# Interface mutations in a minibinder against a SprT-like protein

The target was a SprT-like domain-containing protein from Jeotgalicoccus, possibly a single domain of it: MDEKELLKYAVTFSKKFFNVDFNIPLRISNRMTAKLGAFVIKTRYNRVINEEIVMSKSFIDNNPRHVILDVLHHECVHFCLYRINKPYRDQDDYFKNTLKKLNISLTRTYRYKGILHHYQCMHCNYKFTKRMKGYEKRYVCVRCHSRFAYLGQSNESPYIDF

The starting design was a 72-residue minibinder: QTQTITIFSDDPTLTLTITEIESSGGYEYKATIEDDKKSKPKTFRLRAKSIDDFGPDFDADDVEDILDHLEQ

The site centred on an exposed target strand, whose F39, I41 and T43 formed backbone hydrogen bonds with the binder's first strand. At one end lay a largely aromatic pocket formed by target F39, I41, H78, Y88 and R89, and at the other lay target R44 and Y45. Alongside, the binder's acidic second helix and the preceding loop faced a basic surface including target R27, R31 and R138.

All structures and outcomes here were computational predictions, and none was measured at the bench. Each trial mutated the best design so far, termed the incumbent, and was compared with it.

## Trial 1. Q72M

The binder's terminal residue, Q72, rested against target F128. With Q72M, the design was likely on par with the incumbent, and the mutation was not kept. The methionine lay against target F148 instead. Trading one aromatic neighbour for another, at a chain end that was probably mobile, may have offered little net gain.

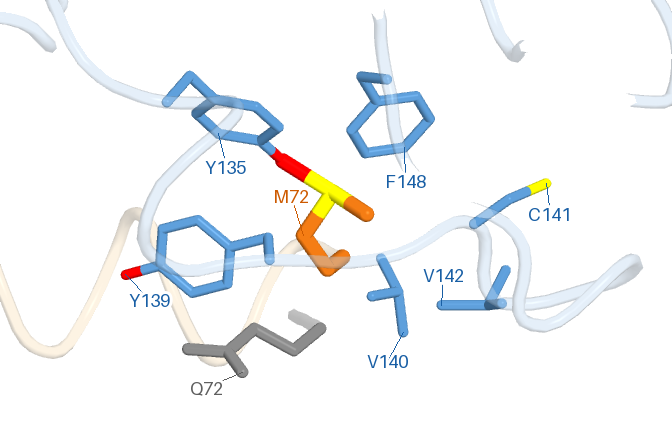
Q72M near target Y135, Y139, V142 and F148, with the old binder laid onto the new pose, the old side chain gray, the new one orange and target residues blue. These views use one predicted model apiece and draw its polar contacts as dashes; the text goes by what most predictions agree on, which may be fewer bonds.

## Trial 2. D59S

Binder D59, in the loop before the second helix, formed salt bridges with target R27 and R31. In the presence of D59S, predicted binding appeared unaffected, and the incumbent stood. The serine could not be placed reliably, so the contacts did not explain why losing the charge was tolerated.

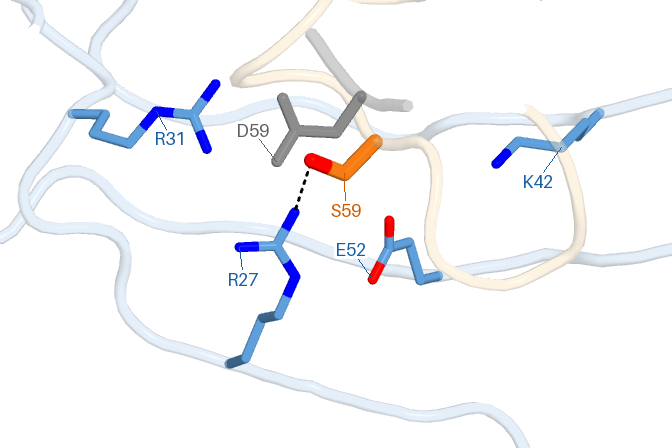
D59S beside target R27, R31, K42 and E52.

## Trial 3. Q3H and D62Q

Q3, in the binder's first strand, only grazed target T43 and R44, while D62, in its second helix, formed salt bridges with target R31 and R138. For Q3H with D62Q, computed binding was steady, and neither was retained. The histidine leaned on target R44, and the glutamine exchanged both salt bridges for contact with target M32's distant counterpart M132. The effects may have cancelled, or both may have been small, since exposed ion pairs compete with water.

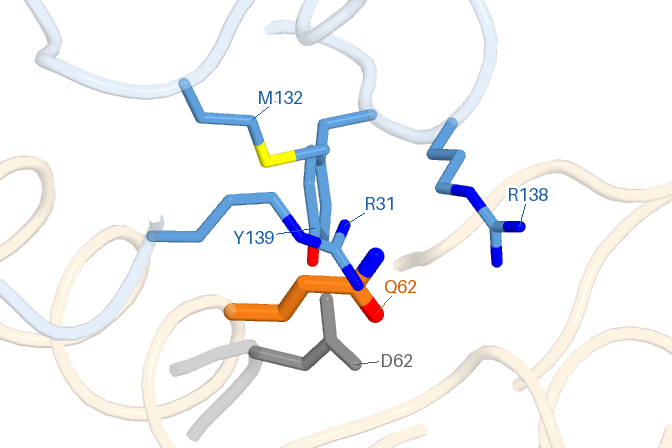
D62Q among target R31, M132, R138 and Y139.

## Trial 4. P12G

P12 sat in the loop after the binder's first strand, its backbone hydrogen-bonded to target K35. The P12G variant was predicted to bind far more strongly than the incumbent, and replaced it.

The glycine itself merely brushed target D90. Binder Q3 gained a hydrogen bond to target R44, but others disappeared, including those from binder S9 to target K35 and H78. Direct contacts therefore hardly accounted for the gain. Glycine allows backbone angles that proline forbids, and it may have let the loop and the adjoining strand settle with less strain.

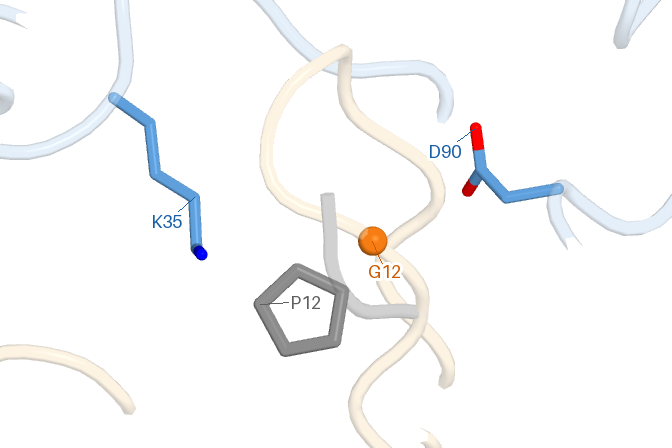
P12G near target K35 and D90.

## Trial 5. F8P

Binder F8 paired its backbone with target F39 and set its ring among target F39, I41, H78, Y88 and R89. For the F8P variant, predicted affinity fell far below the incumbent's, and the mutation was discarded. No dependable bound arrangement emerged. Proline lacks an amide hydrogen and has a compact side chain, so it probably disturbed the strand pairing and left the pocket underfilled.

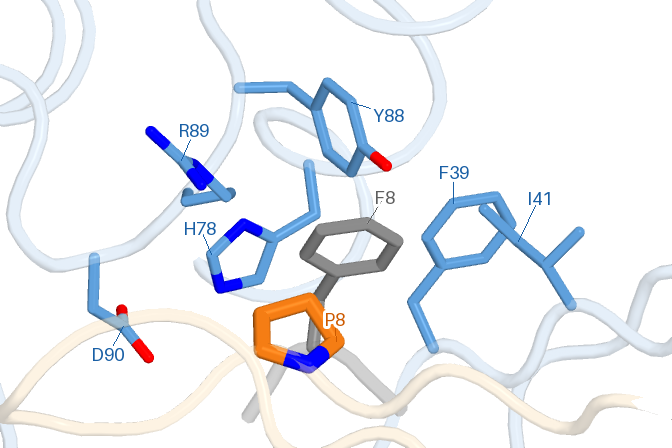
F8P with target F39, I41, H78, Y88 and R89.

## Trial 6. D59E and D61S

In the incumbent, binder D59 and D61 both formed salt bridges with target R27. D61, in the second helix, also lay against target R31 and hydrogen-bonded to target S29 and the M32 backbone. D59E with D61S gave a binder likely level with the incumbent, which was retained. The glutamate paired with both target arginines, while the serine hydrogen-bonded to R31. The longer acid may have compensated for the one removed nearby.

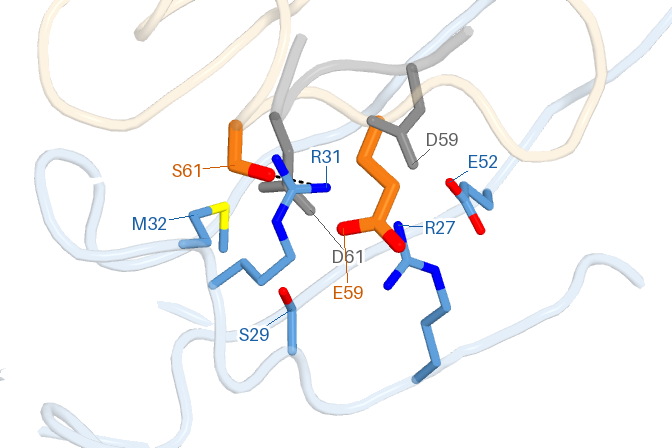
D61S and D59E facing target R27, S29, R31, M32 and E52.

## Trial 7. I5E and G55D

I5, in the binder's first strand, touched target V40, and G55, in its first helix, made a backbone hydrogen bond to target K42. With I5E and G55D present, modelled binding appeared greatly diminished, and both were dropped.

The glutamate formed a salt bridge with target K42, and the aspartate another with target R31. However, binder T2 lost its backbone pairing with target Y45, and binder D59 its bridge to target R27. The cost of desolvating the new charges and disturbing the strand may have outweighed the ion pairs, although neither mutation could be blamed individually.

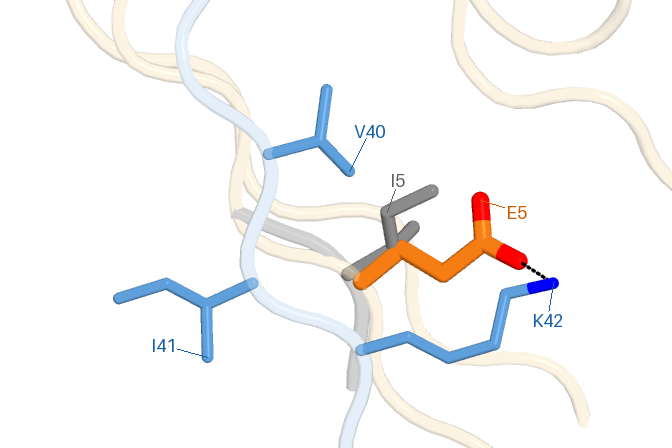
I5E alongside target V40, I41 and K42.

## Trial 8. I7R and F8M

Binder I7 lay against target K35 and V40, next to F8 in its aromatic pocket. For I7R with F8M, predicted binding was lower, leaving the incumbent in place. The arginine kept those neighbours and added target A38, but brought a positive charge close to K35. The methionine remained in the pocket without touching target R89. Charge repulsion, a more flexible pocket residue, or both could have been responsible.

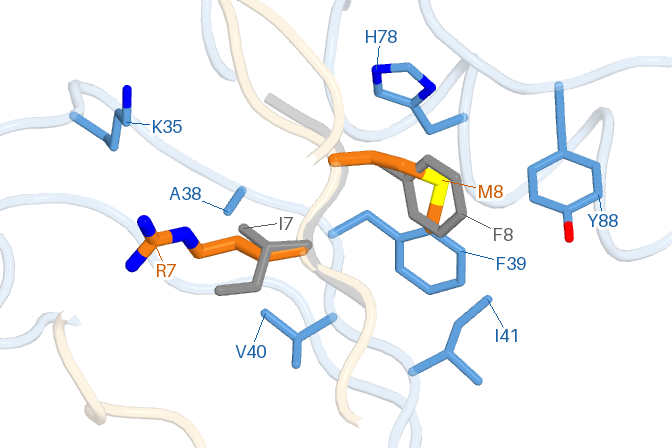
F8M and I7R with target K35, A38, F39, V40, I41, H78 and Y88.

## Trial 9. G12K

The binder's loop residue G12 had only marginal contact with target D90. The G12K variant was expected to bind far more weakly than the incumbent and was rejected. Its bound geometry was too uncertain to show whether the lysine reached D90. Since both proline and lysine fared much worse than glycine, this loop plausibly needed glycine's backbone freedom or had no room for a side chain.

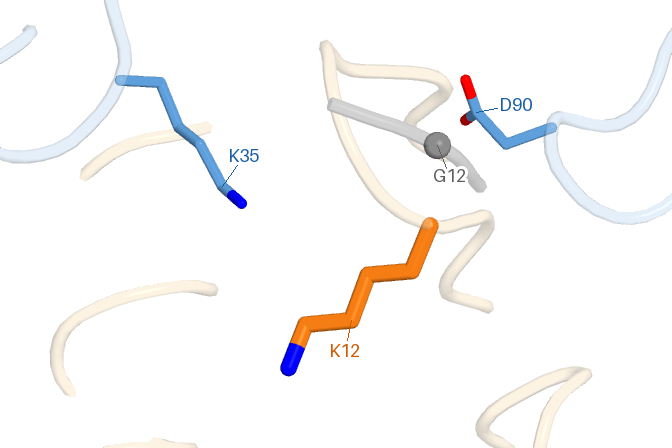
G12K near target K35 and D90.

## Trial 10. F8W

The phenyl ring of binder F8 contacted target F39, I41, H78, Y88 and R89. For the F8W variant, computed affinity dropped steeply relative to the incumbent, so phenylalanine stayed. Tryptophan preserved the backbone pairing and all the same neighbours, leaving the loss unexplained by contacts alone. The larger indole may have fitted only with strain.

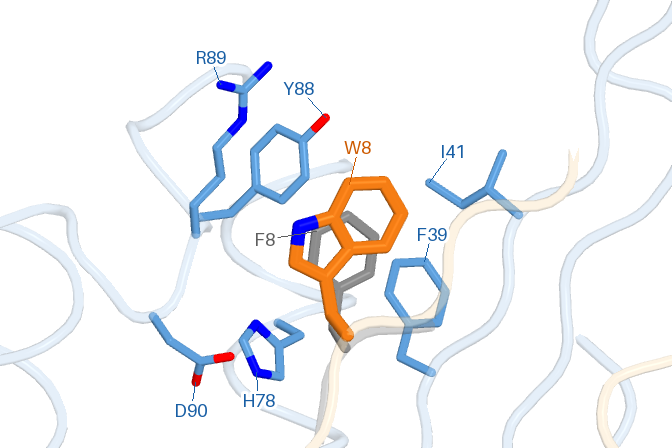
F8W among target F39, I41, H78, Y88 and R89.

## Trial 11. I5L and F8L

Along the binder's first strand, I5 met target V40 and F8 occupied the pocket beside target F39. With I5L and F8L, the binder was likely comparable to the incumbent, and neither was adopted. Binder L5 rested on target K42, while L8 reproduced the backbone pairing and pocket contacts of phenylalanine. This suggested that hydrophobic fit mattered more than aromaticity, though I5L could have masked a cost.

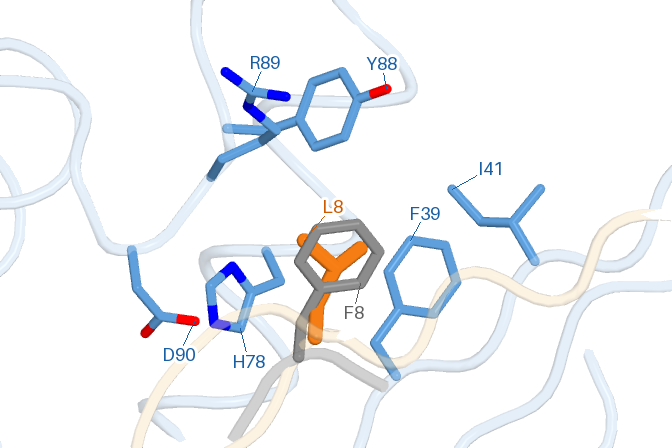
F8L among target F39, I41, H78, Y88 and R89.

## Trial 12. D61E

Binder D61 engaged target R27, S29, R31 and the backbone of M32. In the presence of D61E, predicted binding appeared enhanced, and this variant became the incumbent.

Glutamate kept the salt bridge to R27, the hydrogen bond to S29 and the contact with R31, and now nestled against M32 instead of bonding to its backbone. Nearby, target K42 gained a salt bridge with binder D59 and lost its bond to binder G55. The extra methylene probably added nonpolar contact while letting the carboxylate reach its partners more comfortably.

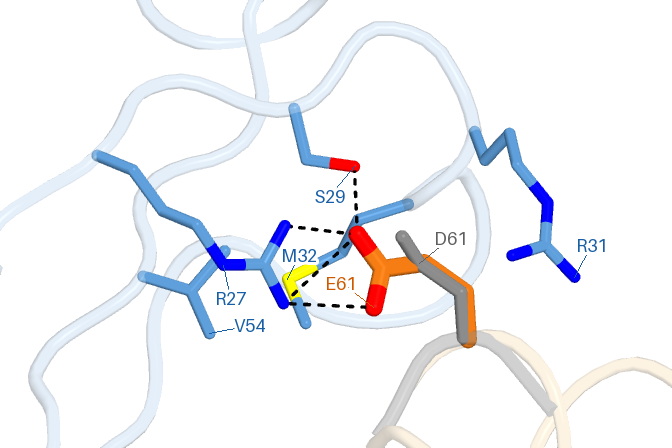
D61E facing target R27, S29, R31, M32 and V54.

## Trial 13. Q1W

The binder's first residue, Q1, lay against target Y45. For Q1W, modelled binding was lower, and the mutation was set aside. Tryptophan touched the same tyrosine and found no further partner. Some packing appeared elsewhere, but the salt bridges from binder D52 to target R44 and from binder D59 to target K42 vanished. The bulky ring may have shifted this end of the interface.

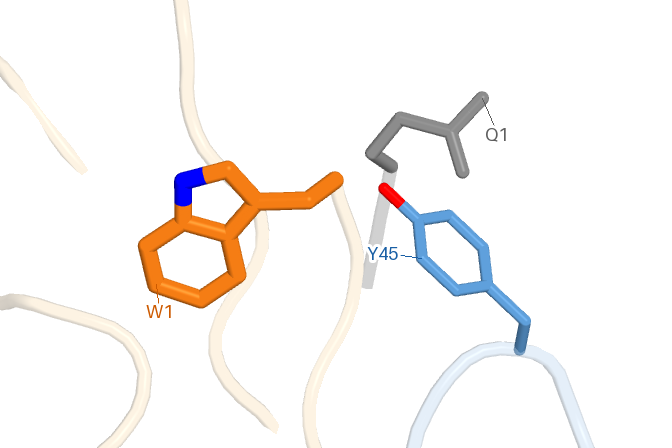
Q1W beside target Y45, with the old binder laid onto the new pose.

## Trial 14. F8I and D65A

Binder F8 filled the aromatic pocket, and D65, in the second helix, formed a salt bridge with target R31. The variant carrying F8I and D65A was predicted to bind more weakly than the incumbent and was not kept. Isoleucine held the backbone pairing but no longer reached target I41 or R89. Alanine gave up the salt bridge and only skimmed target M132 and Y139. Either poorer pocket filling or the missing charge could have contributed.

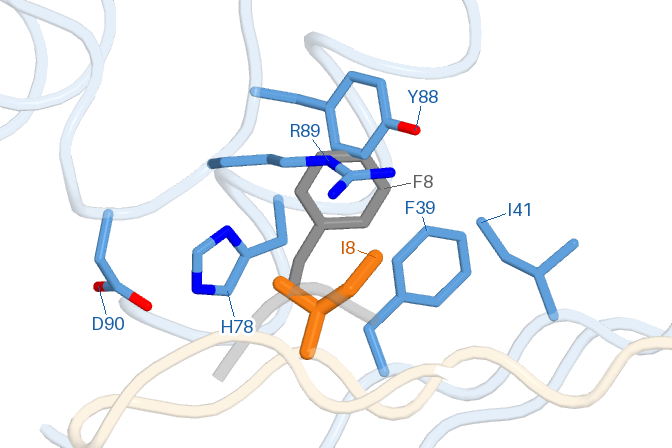
F8I with target F39, I41, H78, Y88 and R89.

## Trial 15. Q3S

Binder Q3 lay along target R44 and hydrogen-bonded to it. For the Q3S variant, predicted affinity stayed level, and the incumbent was unchanged. Serine scarcely reached target T43 and R44, while the binder's second helix picked up contacts with target K130, Y139 and V142. The glutamine's hydrogen bond was apparently worth little, or those distant gains offset its loss.

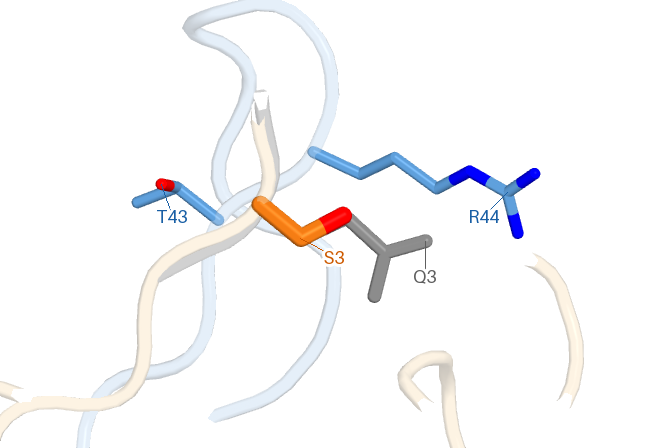
Q3S near target T43 and R44, with the old binder laid onto the new pose.

## Trial 16. I5T and A60M

Binder I5 now touched both V40 and K42 of the target, whereas A60, in the second helix, made glancing contact with target M32 and V40. I5T with A60M likely made a poorer binder than the incumbent, and both were discarded. Threonine retained only K42, and methionine settled against M32. Binder D59 switched its salt bridge from target K42 to R31. Reduced hydrophobic contact on the strand or crowding by methionine might explain the decline.

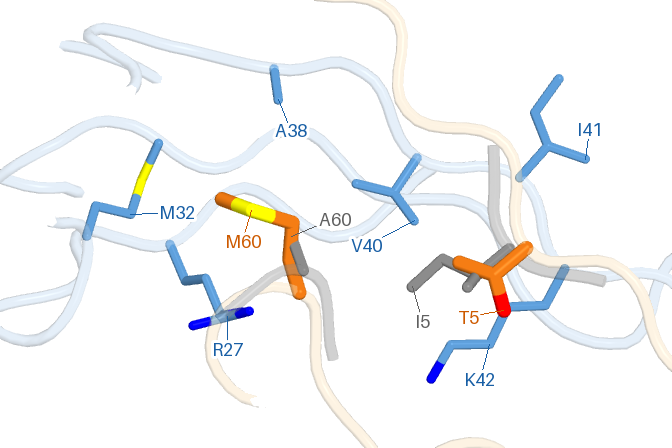
I5T and A60M with target R27, M32, A38, V40, I41 and K42.

## Trial 17. I5P

Binder I5 contacted target V40 and K42 from between T4 and T6, both backbone-paired with the target. With I5P, computed binding appeared sharply diminished, and isoleucine was retained. The variant could not be positioned with confidence. A proline midway along the strand probably distorted the extended backbone on which that pairing depended.

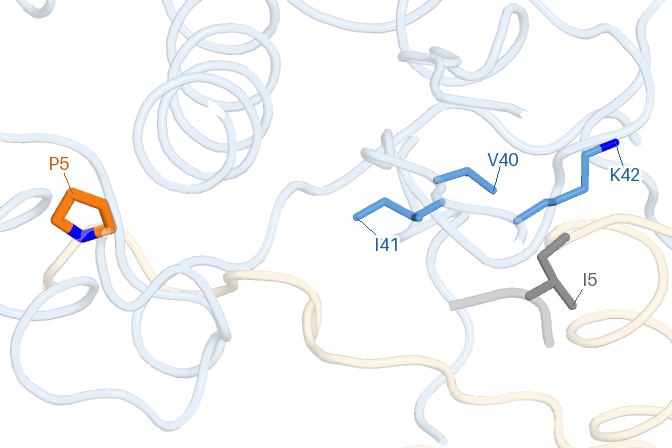
I5P alongside target V40, I41 and K42, with the variant laid onto the earlier design's pose.

## Trial 18. Q3L and G55I

Binder Q3 hydrogen-bonded to target R44, while binder G55 now only grazed target K42. For Q3L with G55I, predicted binding was higher, and both passed into the new incumbent.

Leucine lay against R44, presumably along its aliphatic stem. Isoleucine reached target I49 and made a backbone hydrogen bond to K42. Binder D52 also gained packing against R44, although some contacts were lost, including that of binder I5 with target V40. Added nonpolar burial was a plausible cause, but the share of each mutation remained unknown.

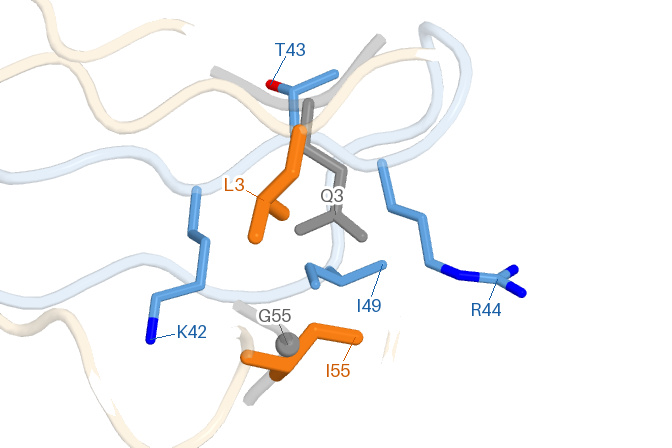
Q3L and G55I with target K42, T43, R44 and I49, the old binder laid onto the new pose.

## The resulting design

The best design carried Q3L, P12G, G55I and D61E, and was predicted to bind far better than the starting design.

Its sequence was: QTLTITIFSDDGTLTLTITEIESSGGYEYKATIEDDKKSKPKTFRLRAKSIDDFIPDFDAEDVEDILDHLEQ

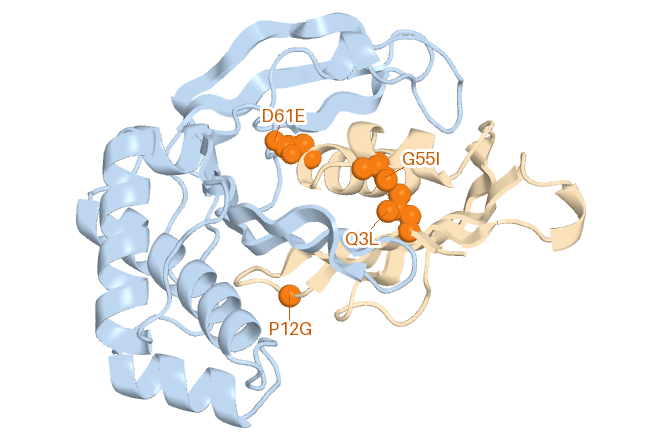
The whole final complex, with the target pale blue, the binder pale orange and the side chains that differ from the start as orange spheres.

## What the predictions favored

The predictions favored a regular binder strand whose positions 2, 4, 6 and 8 paired with target Y45, T43, I41 and F39. Position 8 suited phenylalanine, with leucine tolerated alongside I5L, and positions 5 and 7 suited aliphatic side chains. Glycine was strongly preferred at loop position 12, and leucine at 3 with isoleucine at 55 helped as a pair.

Around this strand, acids met the target's basic surface. Glutamate was favored over aspartate at binder position 61, facing target R27, S29 and M32. Binder D52, D59, D62, D65 and D68 supplied further salt bridges, though the charges at 59 and 62 seemed dispensable when tested.

The predictions argued against proline at binder positions 5, 8 and 12, lysine at 12, and tryptophan at 1 or 8. Less certainly, because they came in double mutants, they disfavored polar or charged residues at 5 and 7, and methionine or isoleucine at 8. New salt bridges alone did not ensure better predicted binding, which seemed to depend more on backbone geometry and side chains of the appropriate size.